Designing a minibinder against a PemK/MazF family toxin

The starting design is a 68-residue, three-helix minibinder set against a PemK/MazF family toxin from a type II toxin-antitoxin system of Bacilli. All structures and binding outcomes here are computer predictions, not measurements.

Target sequence: MKVSKGEVFNCVIGENLGHEQCDTRPVVVISSSFINCRTSTILVAPLSTNVVKKTIIKNGREREVLRFSTQVLLRPNEYNFLSAESVVKLDQLKTVSKDRLLAKLGNLDISTIKFLDKKICQYLDIE

Starting binder sequence: GNKMKKTSKLIKKLVKELLESDDEDEEPDWDEYYDILMFLQTQYKKKNISKKVYKKYKKILDKFLKEN

Computed backbone of the complex, before any changes:
């Protein structure tokens, strides 16, 4: 299975031994496509529909922004594979086996992928 | 149309505010950057801005990301 950086898959989370999966959620592939081809595991960030926002005042106007600086908002009008507003949780990076990846849902555009990388660098204190 | 001019003017204002809002000692406003980028892309998909306007501001935003 080919897995590229910025692709979004449904992913099995946890060690549920039941007959139905207890927790399946979308993830975005963070690790480089080059490395992904050479490994059985990949680095992913989960998506969540639990979107928490706050109001700030910028330049004298109220603005609504995400509560957590380690998250990135994805909207259904930009990504039709989403049923609702979702956040990428960059503070919850996880290594998963490729065998946990189910259906591919779509791709993030290159600008969003680059922005995710920038946010990860901020989270890790990398210049 | 009038809608395209109004949208282009708003994008110009938002990008200008992004570029001018930071003190040299402050971190860039990455939330504002991302919001402007997403607005730019959405308005282009809706054909509310021309390809020329889209390319102009996309280049500016890409440079902002690269330099910061």

Helix 2 of the binder supplies most of the interface. Its W30, Y33 and Y34 gather around target F115, and Y34 also hydrogen-bonds to the backbone of target L73. Binder D29 and E32 form salt bridges with target R63, while helix 3 meets target S111, K114 and K118.

1. The first trial swaps W to V at position 30, E to L at 32 and N to D at 68. Binder W30 rests against target F115, K118 and Q122, E32 pairs with target R63, and the backbone of N68 hydrogen-bonds to target K118. The result is a predicted loss, and the model cannot place the variant reliably. Losing the broad tryptophan ring is a plausible cause, though the three effects cannot be separated.

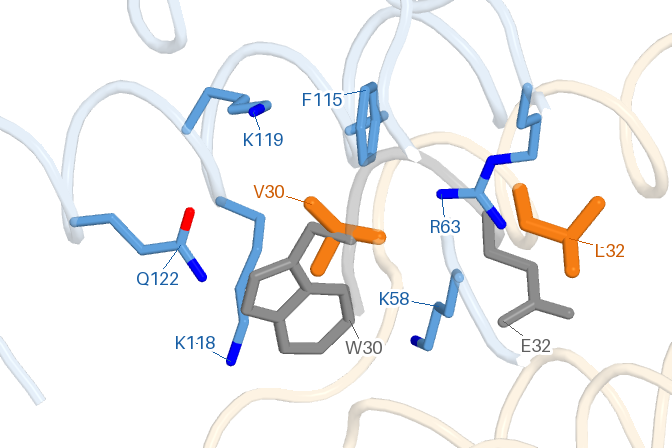
W to V at 30 and E to L at 32 near target R63 and F115, with old side chains gray, new ones orange and target residues blue. In every panel, a dashed line is a polar contact in that particular model; a bond that most other predictions lack is treated as absent in the text.

2. In helix 2, the swaps are E to Q at position 32, Y to A at 34 and L to T at 37. E32 touches target R63, Y34 meets target V72, L73, T112 and F115, and L37 lies on target S111. Predicted binding is far weaker, with no dependable arrangement of the complex. Alanine can reproduce neither the tyrosine's packing nor its hydrogen bond, which may explain part of the loss.

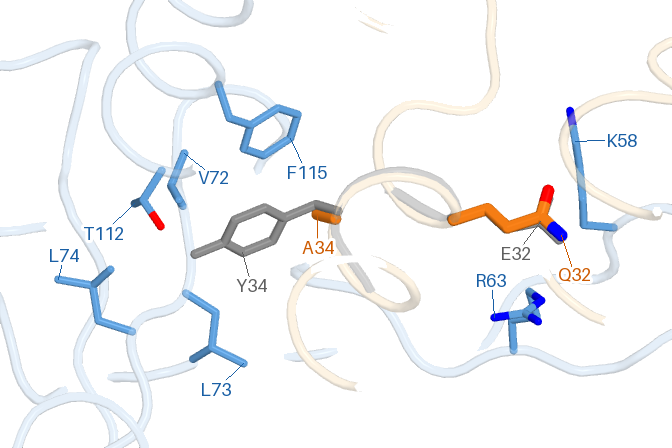
Y to A at 34 and E to Q at 32, with target R63, V72, L73 and F115.

3. This trial changes Y to R at position 34, D to A at 35 and Q to F at 41. Y34 sits against target V72 and F115, whereas D35 only grazes target R75, and Q41 target D109 and S111. By the model, the variant is much less likely to bind. Its placement is uncertain, but a charged arginine probably suits the nonpolar surface under position 34 poorly.

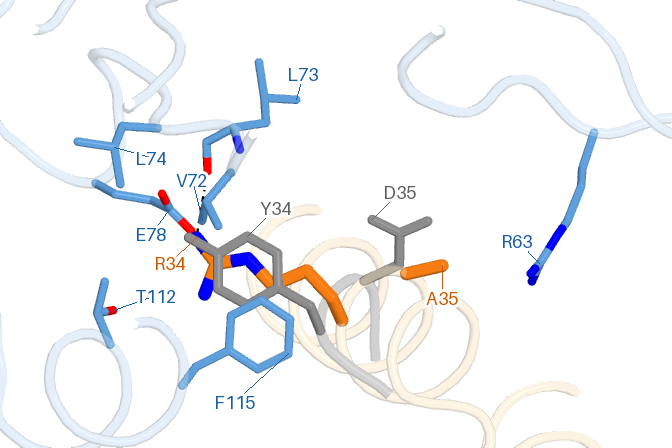
Y to R at 34 and D to A at 35, beside target V72, L73 and F115.

4. The swaps are D to N at position 29, D to I at 35 and K to Y at 58. Loop residue D29 forms salt bridges with target K58 and R63, D35 brushes target R75, and the binder's own K58 hydrogen-bonds to target S111. A large predicted loss follows, leaving no trustworthy contacts to inspect. Removing two acids near basic target residues may contribute.

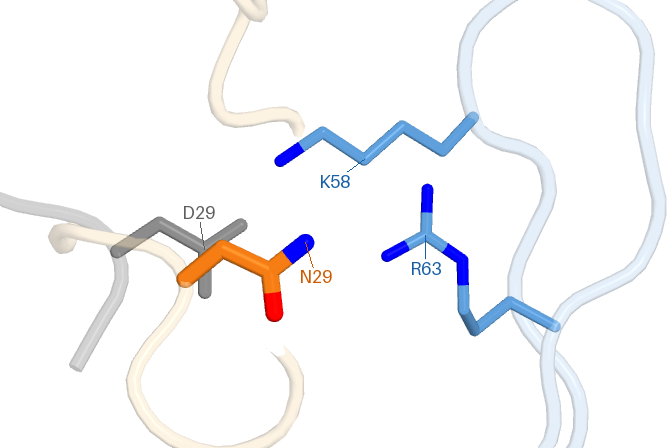
D to N at 29, with target K58 and R63.

5. A single swap, M to Q at position 38, replaces a helix 2 residue lying against target E78. Predicted binding is about the same, so the starting design remains the running best. Q38 hydrogen-bonds to target R75 and the L73 backbone, and binder K45 reaches the backbone of target N77, while E32 loses its packing against target R63. The new bonds may only repay the cost of taking polar groups out of water.

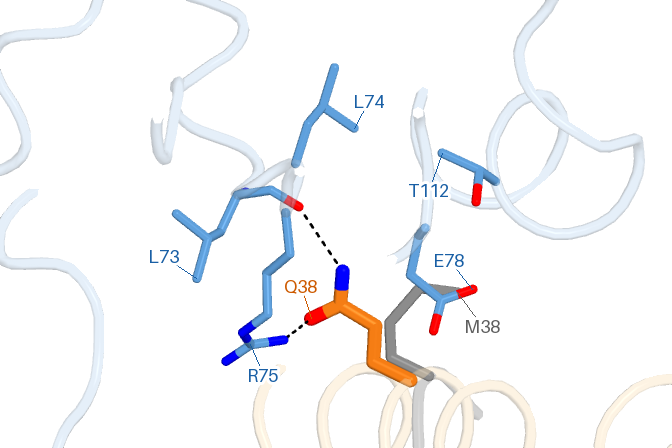
M to Q at 38, among target L73, R75 and E78.

6. Next come Y to G at position 34, Q to H at 41 and L to R at 65. Y34 contacts the target patch around V72 and F115, Q41 skims target D109 and S111, and L65, in helix 3, leans on target K114 and K118. The predicted loss is large, and no clear binding geometry emerges. Glycine removes the ring and may loosen the helix, while arginine could be repelled by the two lysines.

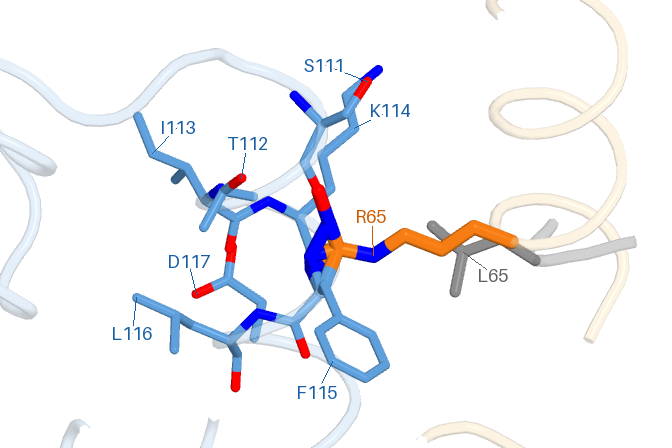
L to R at 65, near target K114 and F115.

7. Position 38, where methionine touches target E78, now goes from M to R. The prediction is essentially unchanged, and the swap is not kept. R38 forms a salt bridge with target E78, lies against target L73 and bonds to its backbone, but also approaches the positive target R75. Attraction and repulsion may roughly cancel.

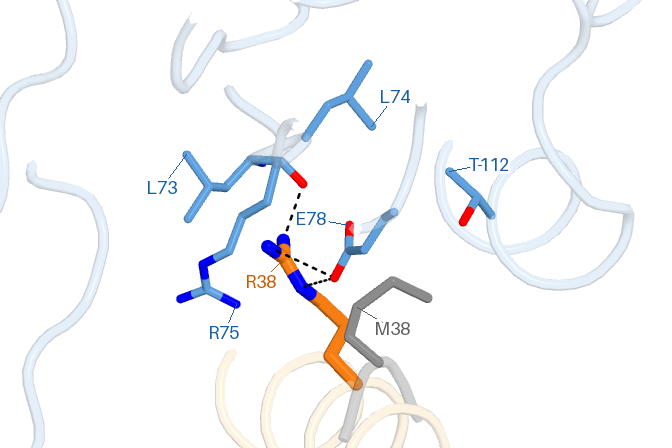
M to R at 38, with target L73, R75 and E78.

8. This trial combines M to Q at position 38, Q to K at 41 and K to D at 66. M38 rests on target E78, Q41 hardly reaches target D109 and S111, and K66 has no lasting partner. The model finds this variant more likely to bind, and it becomes the running best. Q38 hydrogen-bonds to target E78, while K41 lies against that glutamate, pairs with target D109 and bonds to target T112. D66 forms a salt bridge with target K114. Elsewhere, binder K45 and D62 gain hydrogen bonds, and W30 slips off target F115. Since Q38 alone made little difference, the new charge pairs are the likelier explanation, though neither is isolated.

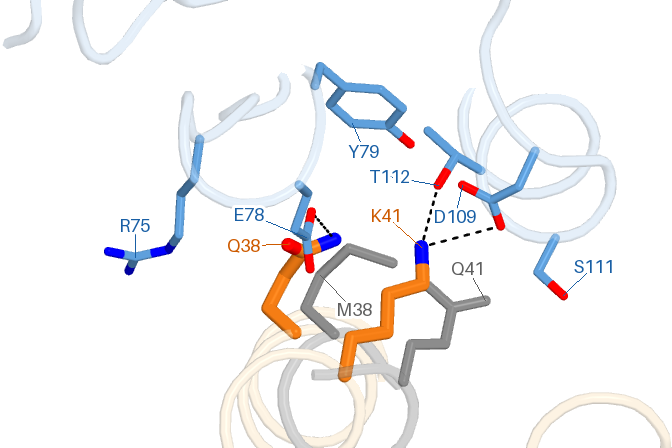
Q to K at 41 and M to Q at 38, facing target E78, D109 and T112.

9. On that design, the swaps are Y to L at position 33, Y to V at 34 and D to E at 66. Both tyrosines touch target F115, Y34 also meets target V72 and L73, and D66 pairs with target K114. Predicted binding is much weaker, and the binder finds no reliable seat. Position 66 keeps its charge, so the missing aromatic rings seem the more probable cause.

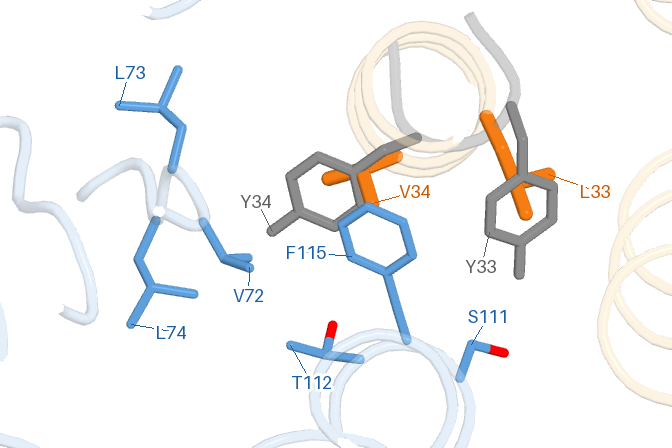
Y to V at 34 and Y to L at 33, with target V72, L73 and F115.

10. The lone swap is D to L at position 62, where the helix 3 aspartate hydrogen-bonds to target S111. It brings a large predicted gain and is carried forward. L62 now lies against that serine. Binder W30 regains target F115, D31 trades a salt bridge with target K119 for contact with V65, and Q38 bonds to the target L73 backbone. Binder K58 loses its bond to S111, and K13 no longer sits close to the like-charged target R61. Leucine is probably cheaper to bury here than a charged aspartate, and may let the whole interface settle.

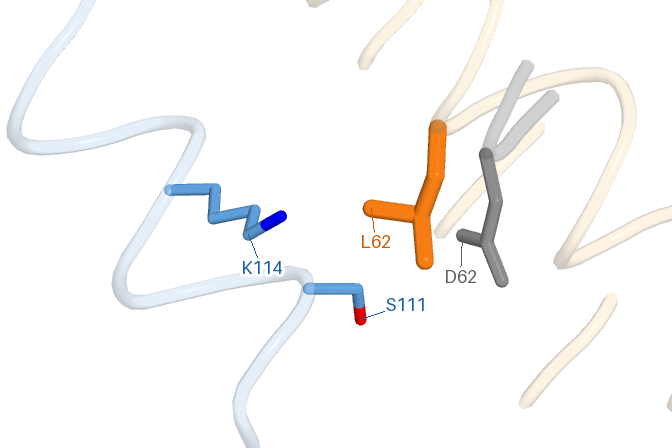
D to L at 62, beside target S111 and K114.

11. This trial swaps E to V at position 27, D to I at 31 and E to R at 32. E27 grazes target Q122, D31 sits on target V65, and E32 pairs with target R63. The variant is far less likely to bind, by the model, and its contacts are unresolved. Removing three acids and adding an arginine probably works against this positively charged part of the target.

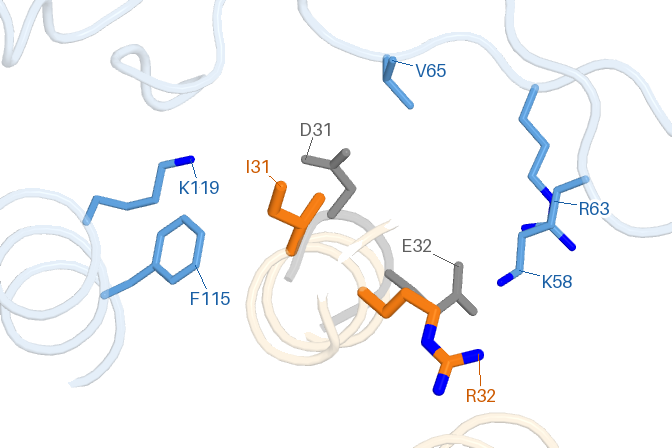
D to I at 31 and E to R at 32, near target R63, V65 and K119.

12. The swaps are D to Y at position 29, W to Y at 30 and K to H at 41. D29 pairs with target K58 and R63, and W30 covers target F115 and K118. K41 bridges target E78 and D109 and hydrogen-bonds to target Y79 and T112. There is a large predicted loss, with no convincing placement. Weakening both sets of salt bridges could account for it, as could the smaller ring at 30.

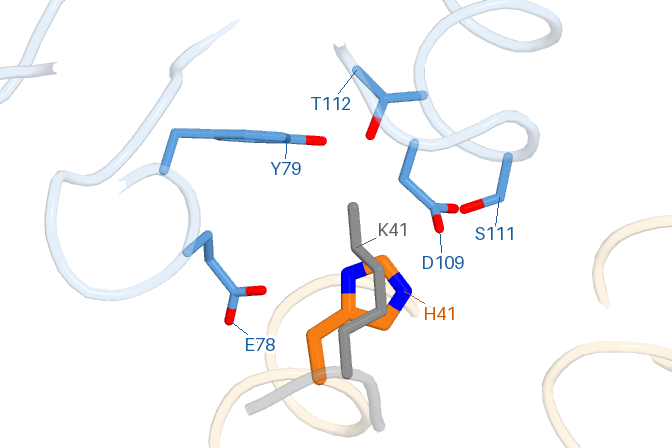
K to H at 41, among target E78, Y79, D109 and T112.

13. Next are E to L at position 32, Y to W at 33 and K to L at 58. E32 pairs with target R63, Y33 touches target F115, and binder K58 now lacks a steady partner. Predicted binding is stronger, and all three swaps join the running best. W33 keeps the F115 contact, although binder L65 loses one it had acquired there. L32 and L58 only brush target R63 and S111, respectively. A larger ring or steadier helices might help, but the contacts do not explain the gain.

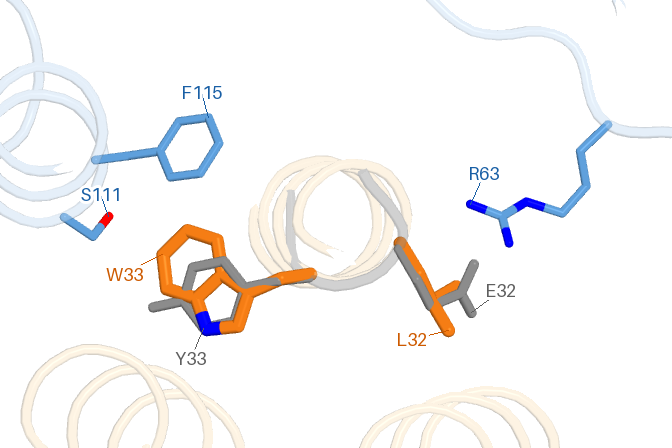
Y to W at 33 and E to L at 32, with target R63, S111 and F115.

14. In helix 1, E to D at position 17 shortens a side chain that hydrogen-bonds to target N59. Predicted binding holds level, and the running best stays. D17 makes no lasting contact, and binder Q38 replaces K41 in packing against target E78. The bond to N59 appears to contribute little.

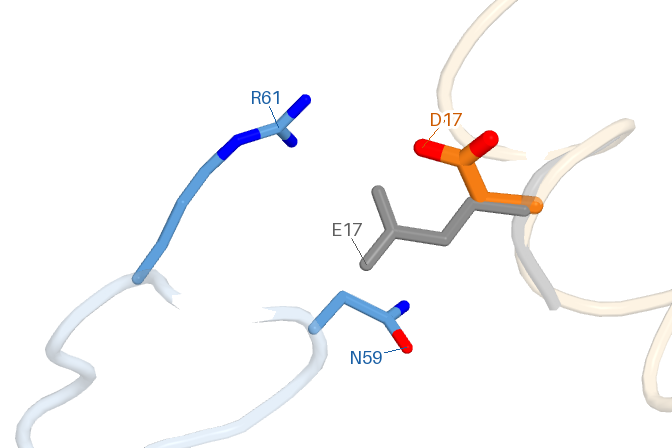
E to D at 17, near target N59 and R61.

15. This trial joins E to D at position 17 with E to P at 24 and D to E at 35. E17 bonds to target N59, while E24 and D35 have no steady contacts. The model shows neither gain nor loss, and none of the swaps is kept. D17 and P24 have no regular partners, E35 skims target R63, and binder E26 gains a salt bridge with target K58. These contacts may be too exposed to water to matter much.

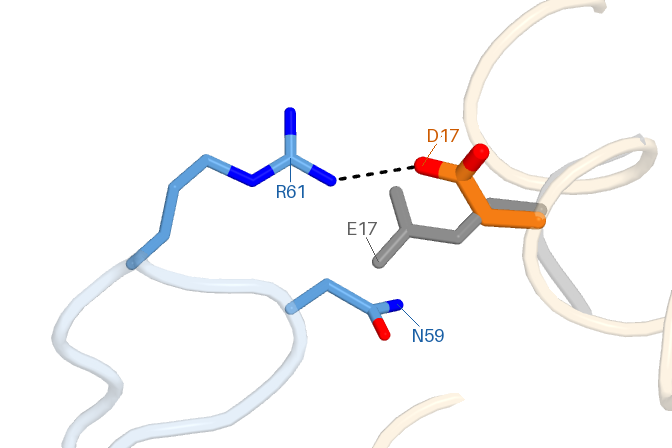
E to D at 17, with target N59 and R61 alongside.

16. The swaps are L to Q at position 37, Q to Y at 38 and L to K at 65. L37 rests on target S111, Q38 bonds to target R75 and the L73 backbone, and L65 lies along target K114 and K118. Predicted binding is far weaker, and the model settles on no firm arrangement. Replacing two leucines with polar residues, one a lysine facing lysines, is a likely cause, though the bulky tyrosine may also interfere.

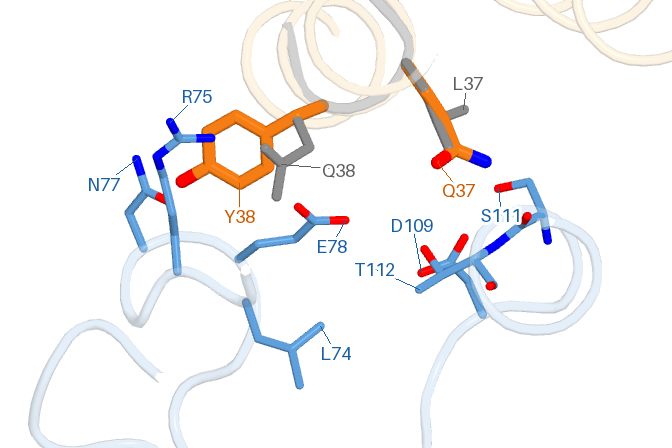
Q to Y at 38 and L to Q at 37, laid onto the earlier design's pose, with target R75, E78 and S111.

The overall best is the design from trial 13, with far stronger predicted binding than the start. It carries the new residues L32, W33, Q38, K41, L58, L62 and D66.

Final binder sequence: GNKMKKTSKLIKKLVKELLESDDEDEEPDWDLWYDILQFLKTQYKKKNISKKVYKKYLKILLKFLDEN

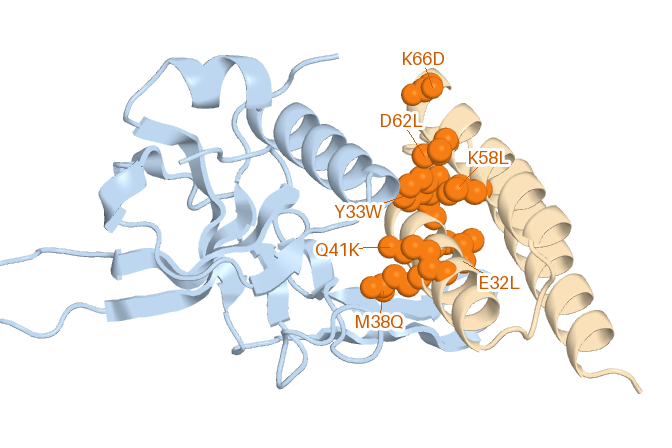
The whole final complex, with the target pale blue, the binder pale orange and side chains that differ from the start as orange spheres.

Against this target, the predictions favor aromatic residues at binder positions 30, 33 and 34, clustered on target F115, with a tyrosine at 34 to reach the target L73 backbone. They favor leucines at 37, 62 and 65 along the target helix bearing S111, K114 and K118. Leucine at 62 has the clearest support, since its predicted gain comes from a single swap.

Around this core, the predictions favor complementary charges: an acid at binder position 29 for target K58 and R63, and a lysine at 41 for target E78 and D109. An acid at 66 is less certain, as its salt bridge is absent from the final interface. Position 38 accepts methionine, glutamine or arginine, and position 32 can do without its salt bridge.

The changes to avoid are shrinking the aromatic cluster, making the contacting leucines polar, neutralizing position 29, and putting positive charge at 32 or 65, opposite basic target residues. Each warning rests on swaps made in groups, so the share of any one position remains an inference.